Mutations in an antibody Fv directed at ribosomal protein eL18

The Fv covered a mixed surface of helix, strand and loop on the large ribosomal subunit protein eL18 of Methanocaldococcus jannaschii. Lysines and acidic side chains lay there alongside loop glycines and a small hydrophobic patch. All structures and binding outcomes described here were computed, and none was measured.

Target sequence: MAKKITATNPRLVKLIEILKQESYKNQAKIWKDIARRLAKPRRRRAEVNLSKINRYTKEGDVVLVPGKVLGAGKLEHKVVVAAFAFSETAKKLIKEAGGEAITIEELIKRNPKGSNVKIMA

Starting Fv: VH: EVQLVQSGAEVKKPGASVKVSCKASGYDFLDYAIHWVRQAPGQGLEWIGGIKPVSGKTKYRQKFQGRVTMTADTSTSTVYMELSSLRSEDTAVYYCAREKLVFVGRGVVAVFDVWGQGTLVTVSS VL: DVQVTQSPSSLSASVGDRVTITCRSSQSLIDSNGNNALSWYLHKPGKAPQLLIYEASNRASGVPDRFSGSGSGTDFTLTISSLQPEDFATYYCMQNRYSPITFGQGTKVEIK

The predicted pose of the binder on its target:
Amino acid sequence: MAKKITATNPRLVKLIEILKQESYKNQAKIWKDIARRLAKPRRRRAEVNLSKINRYTKEGDVVLVPGKVLGAGKLEHKVVVAAFAFSETAKKLIKEAGGEAITIEELIKRNPKGSNVKIMA
Amino acid sequence: EVQLVQSGAEVKKPGASVKVSCKASGYDFLDYAIHWVRQAPGQGLEWIGGIKPVSGKTKYRQKFQGRVTMTADTSTSTVYMELSSLRSEDTAVYYCAREKLVFVGRGVVAVFDVWGQGTLVTVSS
Amino acid sequence: DVQVTQSPSSLSASVGDRVTITCRSSQSLIDSNGNNALSWYLHKPGKAPQLLIYEASNRASGVPDRFSGSGSGTDFTLTISSLQPEDFATYYCMQNRYSPITFGQGTKVEIK
């Protein structure tokens, strides 16, 4: 009863491959962990609202969501949020707080070892 | 290439207002706050305030509260600073600067990475 | 307001000299992540200020190796290891740990 797995989003498949490669290249297990979390079926991937990010972060934090960031709640301080996907509301509210919404690829580029990144799921 | 280009020099009388523009190019205008800093003759740099173009939210140094207004026009990627009730002490070069978040391994810090060329405002009777 | 005080206010130096400028803050500039919210700027008359150092010790893109920053908390230092003709300028430290953002009074580096 195997279902065709190759119907997975091509951008997601490429990102998972990048994460595995970067984990090995930089000796940074965080990227392999993120690849594993993103490889889950869509219903099991992280969906995180801004209210949770606001509650568990401080100004200047870097947050990685292995999934989608949603715009519910408010964000009251500057954070950089990396995720696979963002709602349009989430992007706007992150910018309004003085922060930045970036791709996981961009986070790897800026912080290859993933030091002091808060994973939030 | 990221640029901030300011309007030209202004000469004003005491009690008047001045509105200085700062046009951004080479980046997404909504992603970065813009701050204003001035330098009076023979003095150092003094922060006036800042604006987040995405929301229009502003923060002003207390000594300018009530006299300064900052606005953003997203259609032209331009920030304006208006200073009212001008005094001779307001004679200065006014700079706009872009606030950028920079990664430092333990998070981010904010810096002023790109500055406008400056606008001389002279207040004389 | 957090005061940031530079020393000296001015100095005269020759090309090739080692120059040291200090910056002292009235409060610790270490943020909740352990980063120093202290940066250094170079300013020449008639030109826009230019970022040199961020987070106390990191050189901005394009800044020559002769510029270095050090220190933490309340005491910070900018060092120019071998002064070049283009380095004659006024230098400012800036804190943005606390509102309002404040600059040091400046250090003018002049040719001897």
């Amino acid at each position: 009863m195997a279902k065709k797995i190759t119907a997975t989003n091509p951008r997601l498949v490429k990102l998972i491959e990048i994460l595995k490669q970067e984990s090995y290249k930089n000796q940074a297990k965080i990227w392999k962990d993120i690849a594993r979390r993103l490889a889950k079926p869509r219903r099991r991937r992280a969906e995180v609202n801004l209210s949770k990010i606001n509650r568990y972060t401080k100004e200047g934090d870097v947050v990685l969501v292995p999934g989608k960031v949603l715009g519910a709640g408010k964000l009251e301080h500057k954070v950089v949020v990396a995720a696979f996907a963002f709602s349009e509301t989430a992007k706007k509210l992150i910018k309004e707080a003085g922060g930045e919404a970036i791709t996981i690829e961009e986070l790897i580029k800026r912080n290859p070892k993933g030091s002091n990144v808060k994973i939030m799921a | 290439e990221v640029q901030l280009v300011q309007s030209g020099a202004e000469v004003k009388k005491p009690g008047a207002s001045v509105k200085v523009s700062c046009k951004a190019s080479g980046y997404d205008f909504l992603d970065y706050a813009i701050h204003w800093v001035r330098q009076a003759p023979g003095q150092g740099l003094e922060w006036i305030g800042g604006i987040k173009p995405v929301s229009g939210k502003t923060k002003y140094r207390q000594k300018f509260q009530g006299r300064v207004t900052m606005t953003a026009d997203t259609s032209t990627s331009t920030v304006y600073m208006e200073l009212s009730s001008l005094r001779s002490e307001d004679t200065a070069v006014y700079y706009c600067a872009r606030e950028k978040l920079v990664f430092v391994g333990r998070g981010v810090v904010a810096v002023f990475d790109v500055w406008g060329q400056g606008t001389l405002v002279t207040v004389s009777s | 307001d957090v005061q940031v005080t530079q020393s000296p206010s001015s100095l005269s130096a020759s090309v090739g000299d080692r120059v040291t400028i200090t910056c002292r803050s009235s409060q610790s500039l270490i943020d909740s992540n352990g980063n120093n919210a202290l940066s250094w700027y170079l300013h020449k008359p008639g030109k826009a200020p230019q970022l040199l150092i961020y987070e106390a010790s990191n050189r901005a893109s394009g800044v020559p190796d002769r510029f270095s920053g050090s220190g933490s908390g309340t005491d910070f230092t900018l060092t120019i290891s071998s002064l070049q003709p283009e380095d004659f300028a006024t230098y400012y430290c800036m804190q943005n740990r606390y509102s309002p953002i404040t600059f040091g009074q400046g250090t003018k580096v002049e040719i001897k």

Binder residues are marked VH or VL, and unmarked residues belong to the target. Numbering is sequential along each chain and follows no antibody scheme.

In the starting model, CDR-H3 placed VH F103 against V62, V80, L107, R110 and N111. VH D31 and VH E99 formed salt bridges with K95 and K78, respectively. CDR-H2 met the helix bearing K95 and E96, while VL N33 hydrogen-bonded to the loop at G60 and D61. Each design was built on, and compared with, the best one so far, termed the reference.

(1) With VH D28E, VH A33I and VL A60F, the Fv was predicted to bind better. In CDR-H1, VH I33 lightly touched K78 and G98, where alanine had made no stable contact, and VH L101 gained packing against V80. The other two positions had no lasting contact before or after. The larger hydrophobic side chain may have filled a gap, although its effect was not isolated. All three mutations were carried forward.

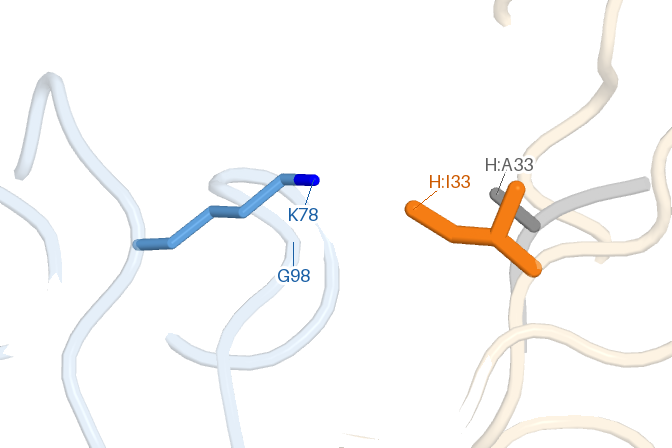
VH A33I near K78 and G98, with the old side chain in gray, the new one in orange and target residues in blue. These views use one predicted model apiece and draw its polar contacts as dashes; the description keeps to bonds found in a majority of the models.

(2) Once VH K52N and VL S99Y were made, the modelled interaction was strengthened. VH K52 had hydrogen-bonded to the backbone of E96, and the shorter asparagine bonded to that of K95 as well. In CDR-L3, VL Y99 grazed K78, which serine had not engaged, while VH L101 left V80. Either mutation could have supplied the gain, and both entered the reference.

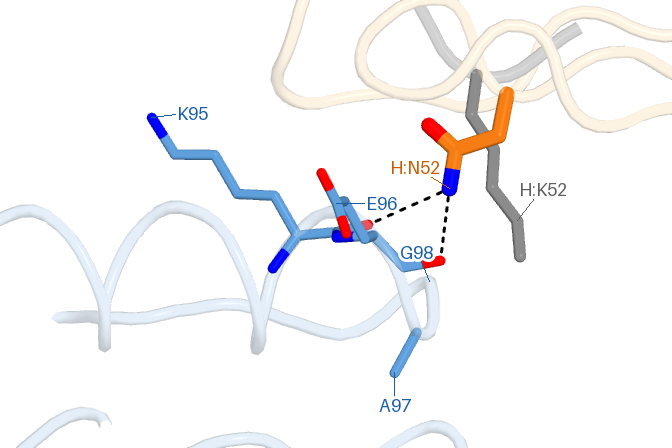
VH K52N with target residues K95, E96, A97 and G98.

(3) For VH N52Q with VL S32P, predicted binding was sharply down. Glutamine kept the backbone hydrogen bonds and added packing on E96. In CDR-L1, proline rested on K58, where serine had only brushed K58 and E59. These contacts did not explain the loss, though crowding by the longer amide or stiffening of the loop was possible. The reference was unchanged.

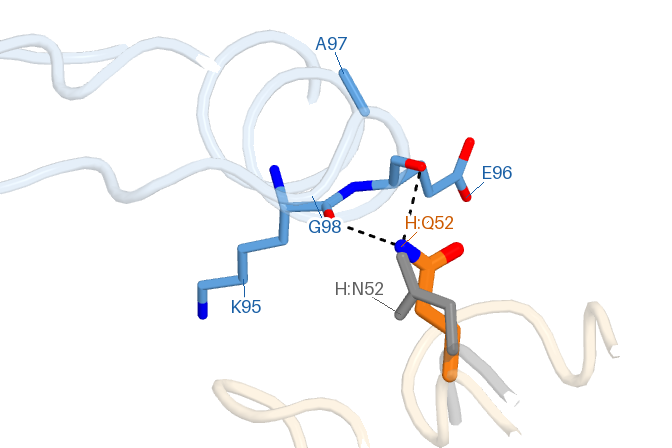
VH N52Q beside the target segment from K95 to G98.

(4) As for VH G105I and VL N33Y, the Fv ended up binding far worse in the prediction. VH I105 preserved the backbone hydrogen bond to N116. VL Y33 still bonded to D61 and now packed on K58 and D61, but its backbone partner changed from G60 to K58. VH F103 also lost contact with V80, suggesting that added bulk had disturbed the seating of CDR-H3. Neither mutation was kept.

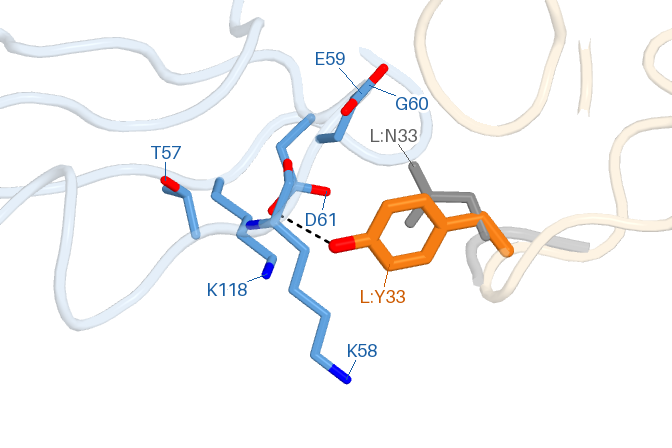
VL N33Y with target residues including K58, G60 and D61.

(5) Introducing VH D31Y, VH V104T and VH R106K undermined the computed interaction. Tyrosine packed on K95 and hydrogen-bonded to it, but the aspartate's salt bridge was gone. VH position 104 remained without stable contact, and VH K106 skimmed only N116, whereas arginine had also skimmed G60. Loss of the charge pair was a plausible cause, unproven by this combination. The design was discarded.

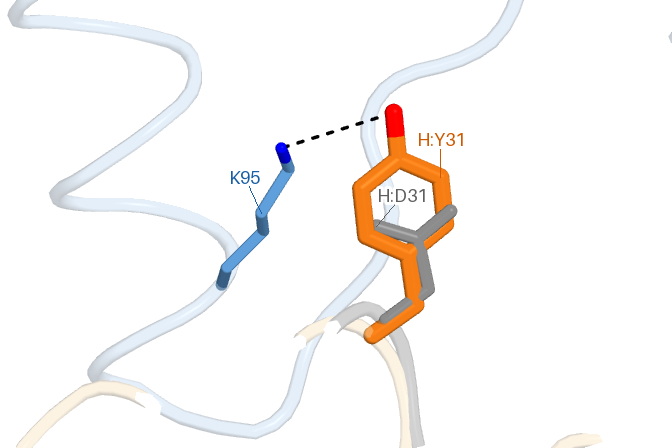
VH D31Y beside target K95.

(6) The call for VH V54I was a slight rise in predicted binding. Valine in this CDR-H2 position had packed on K95 and E96, and isoleucine extended the contact to K92, a helical turn away. The extra carbon probably covered more of the aliphatic portions of these charged side chains. This design became the reference.

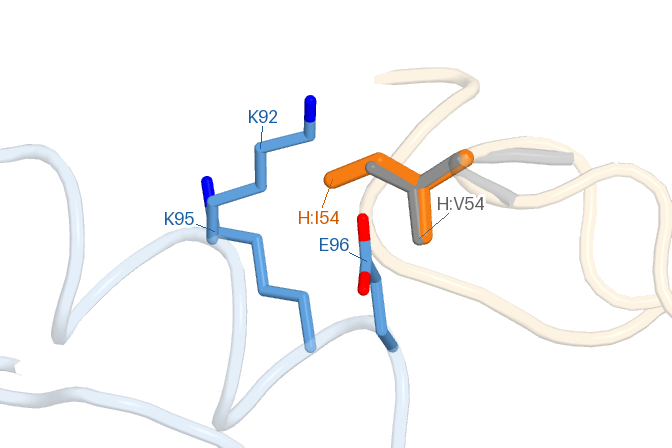
VH V54I with target residues K92, K95 and E96.

(7) With VH N52I and VH G105P, the Fv was expected to bind slightly worse. VH I52 exchanged the backbone hydrogen bonds to K95 and E96 for packing on E96, and VH P105 retained the backbone bond to N116. VH L101 gained contact with V80 and a backbone hydrogen bond to R110. Gains and losses may have nearly cancelled, and the reference stood.

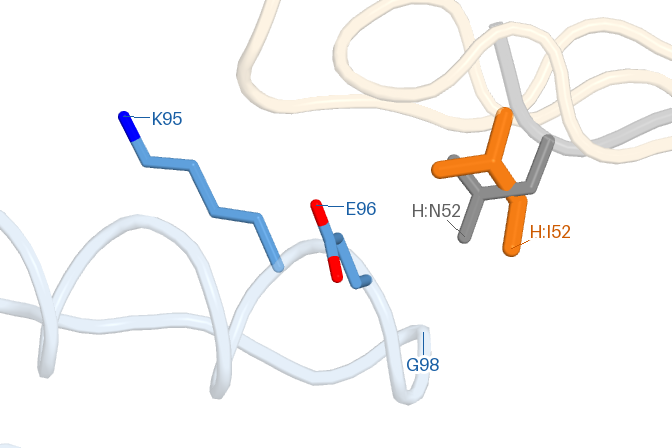
VH N52I near target K95, E96 and G98.

(8) Once VH E99W, VH G107Y and VL S32W were made, the modelled interaction was severely weakened. VH W99 lost the K78 salt bridge and found no stable partner. VH Y107 touched G60, D61 and V62 only lightly, little more than glycine had done, and VL W32 lay against K58 as serine did in the reference. VH L101 gained K78 and VH R106 a backbone bond to V62, but VH K100 approached the like-charged R110. Contacts from VH N52 to the E96 backbone, VH F103 to N111 and VH G105 to N116 disappeared. The changes suggested a rearranged CDR-H3, and no mutation was retained.

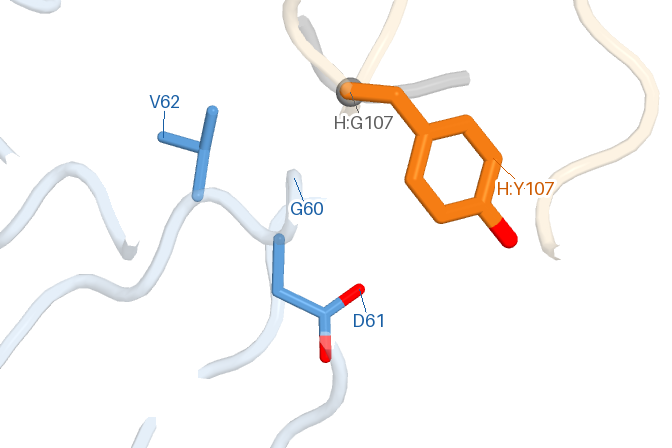
VH G107Y with target residues G60, D61 and V62.

(9) For VH N52A alone, predicted binding was up. Alanine gave up the backbone hydrogen bonds to K95 and E96 and simply packed on E96. Around it, VH S55 gained a hydrogen bond to E96, VH K57 packed on the same residue, and VH I33 settled onto G98. A small side chain apparently let its neighbours close on the target, consistent with the poorer results of the glutamine and isoleucine designs. The mutation was carried forward.

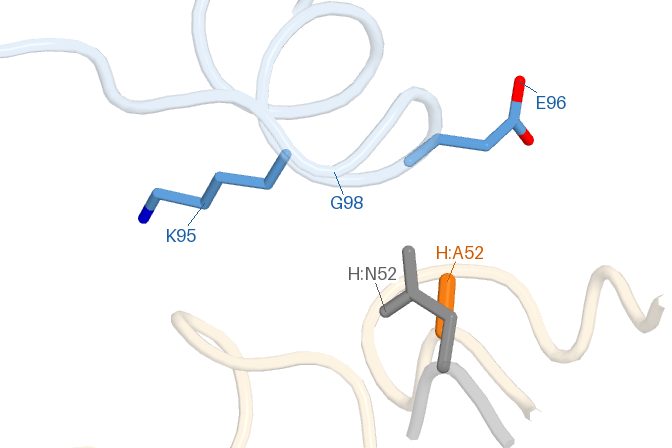
VH N52A near target K95, E96 and G98.

(10) As for VH L30E and VL S32D, computed binding ended up about the same. VH E30 grazed K95 as leucine had, and VL D32 packed on K58 as serine had. VL N33 gained a hydrogen bond to the E59 backbone, while VL Y99 lost one it had by then formed with K78. Neither new acid made a salt bridge despite the nearby lysines. The reference was retained.

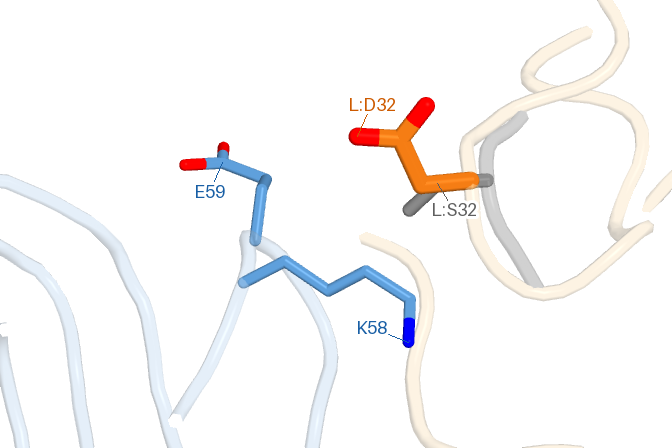
VL S32D beside target K58 and E59.

(11) Making VH I54V, VH E99T and VH R106Y weakened the predicted interaction. Valine contacted the same helical residues as isoleucine, and tyrosine firmed up arginine's faint contact with N116, but threonine abolished the K78 salt bridge. VH L101 and VH A110 packed on K78 instead, and VL S32 bonded to D61. The links from VH F103 to N111, VH G105 to N116 and VL Y99 to K78 were lost. Packing seemed a poor substitute for the charge pair, although VH E99T was not tested alone. The design was dropped.

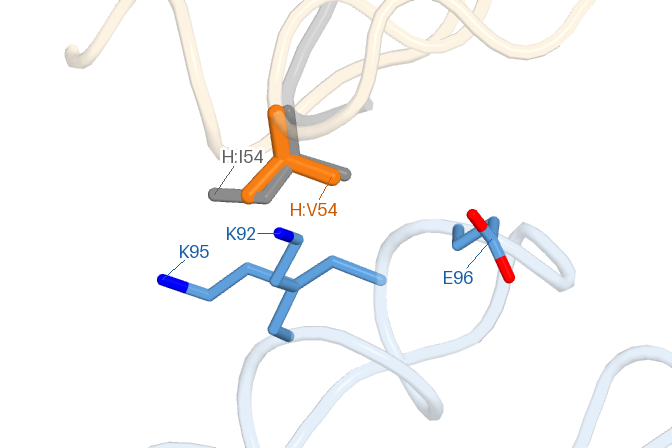
VH I54V with target residues K92, K95 and E96.

(12) The call for VH I33E was a large fall in predicted binding. Glutamate replaced the packing on G98 with a salt bridge to K78, while VH A52, VH S55 and VH K57 lost contacts with E96. Because K78 already had a partner in VH E99, the new charge probably added little and unsettled the fit of CDR-H2. Isoleucine stayed.

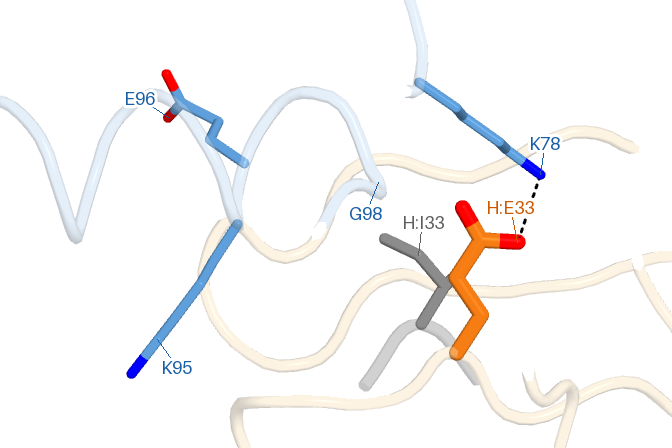
VH I33E among target K78, K95, E96 and G98.

(13) With VH I33A, VH I54V and VH V108T, the Fv was modelled as binding far worse. VH A33 no longer reached G98, whereas VH V54 kept its helix contacts. VH T108 held the backbone hydrogen bond with G60 but lost valine's packing on G60 and V80. VH A52 left E96, and VL Y99 lost its bond to K78. New CDR-L1 hydrogen bonds and packing of VH L101 on V80 did not compensate. Reduced nonpolar contact was the likely cause, and the reference was kept.

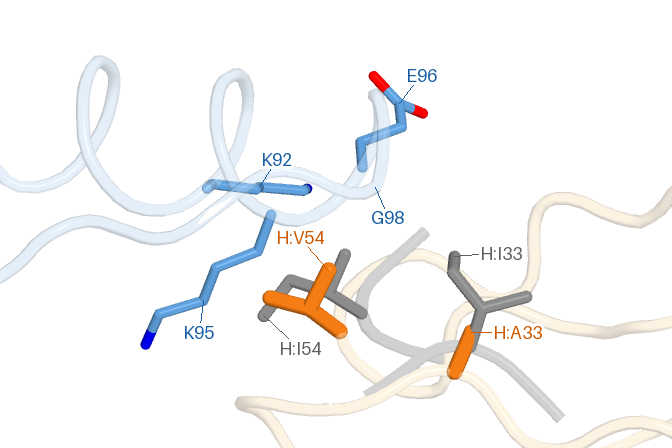
VH I54V and VH I33A with target K92, K95, E96 and G98.

(14) Once VH D31Y was made on its own, the computed interaction was undermined. Packing on K95 replaced the salt bridge. VL N33 also shifted its backbone partner from G60 to E59, and VL S32 gained a backbone bond to K58. Together with design 5, this suggested that K95 was better served by an opposite charge than by an aromatic ring. Aspartate was retained.

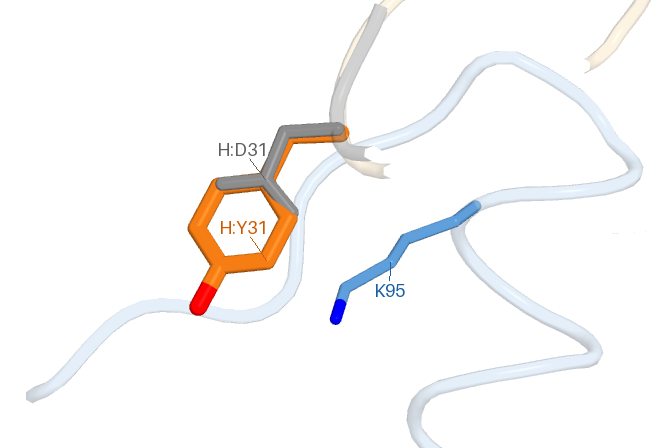
VH D31Y and target residue K95.

Design 9 was the best overall, with a confidently modelled interface and far better predicted binding than the starting Fv. It carried VH D28E, VH A33I, VH K52A, VH V54I, VL A60F and VL S99Y.

Final Fv: VH: EVQLVQSGAEVKKPGASVKVSCKASGYEFLDYIIHWVRQAPGQGLEWIGGIAPISGKTKYRQKFQGRVTMTADTSTSTVYMELSSLRSEDTAVYYCAREKLVFVGRGVVAVFDVWGQGTLVTVSS VL: DVQVTQSPSSLSASVGDRVTITCRSSQSLIDSNGNNALSWYLHKPGKAPQLLIYEASNRFSGVPDRFSGSGSGTDFTLTISSLQPEDFATYYCMQNRYYPITFGQGTKVEIK

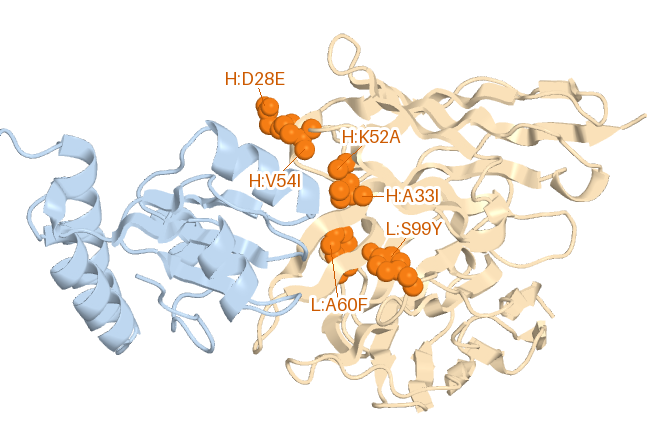
The final complex, with the target in pale blue, the Fv in pale orange and side chains that differ from the start as orange spheres.

Overall, the predictions favored acids at VH 31 and VH 99 to pair with K95 and K78, although only the former was tested alone. Along the surface from K92 to G98, they favored isoleucine at VH 33, a small alanine at VH 52 and, slightly, isoleucine over valine at VH 54. The best models also kept aromatic VH F103, which was never varied, on the hydrophobic patch, nonpolar VH V108 against G60 and V80, and compact, polar VL N33 at G60 and D61. The predictions argued against glutamate at VH 33, tyrosine at VH 31 and, from combined mutations only, added bulk at VH 52, VL 33 or the CDR-H3 glycines. An extra hydrogen bond or salt bridge was not favored when it came at the expense of neighbouring packing.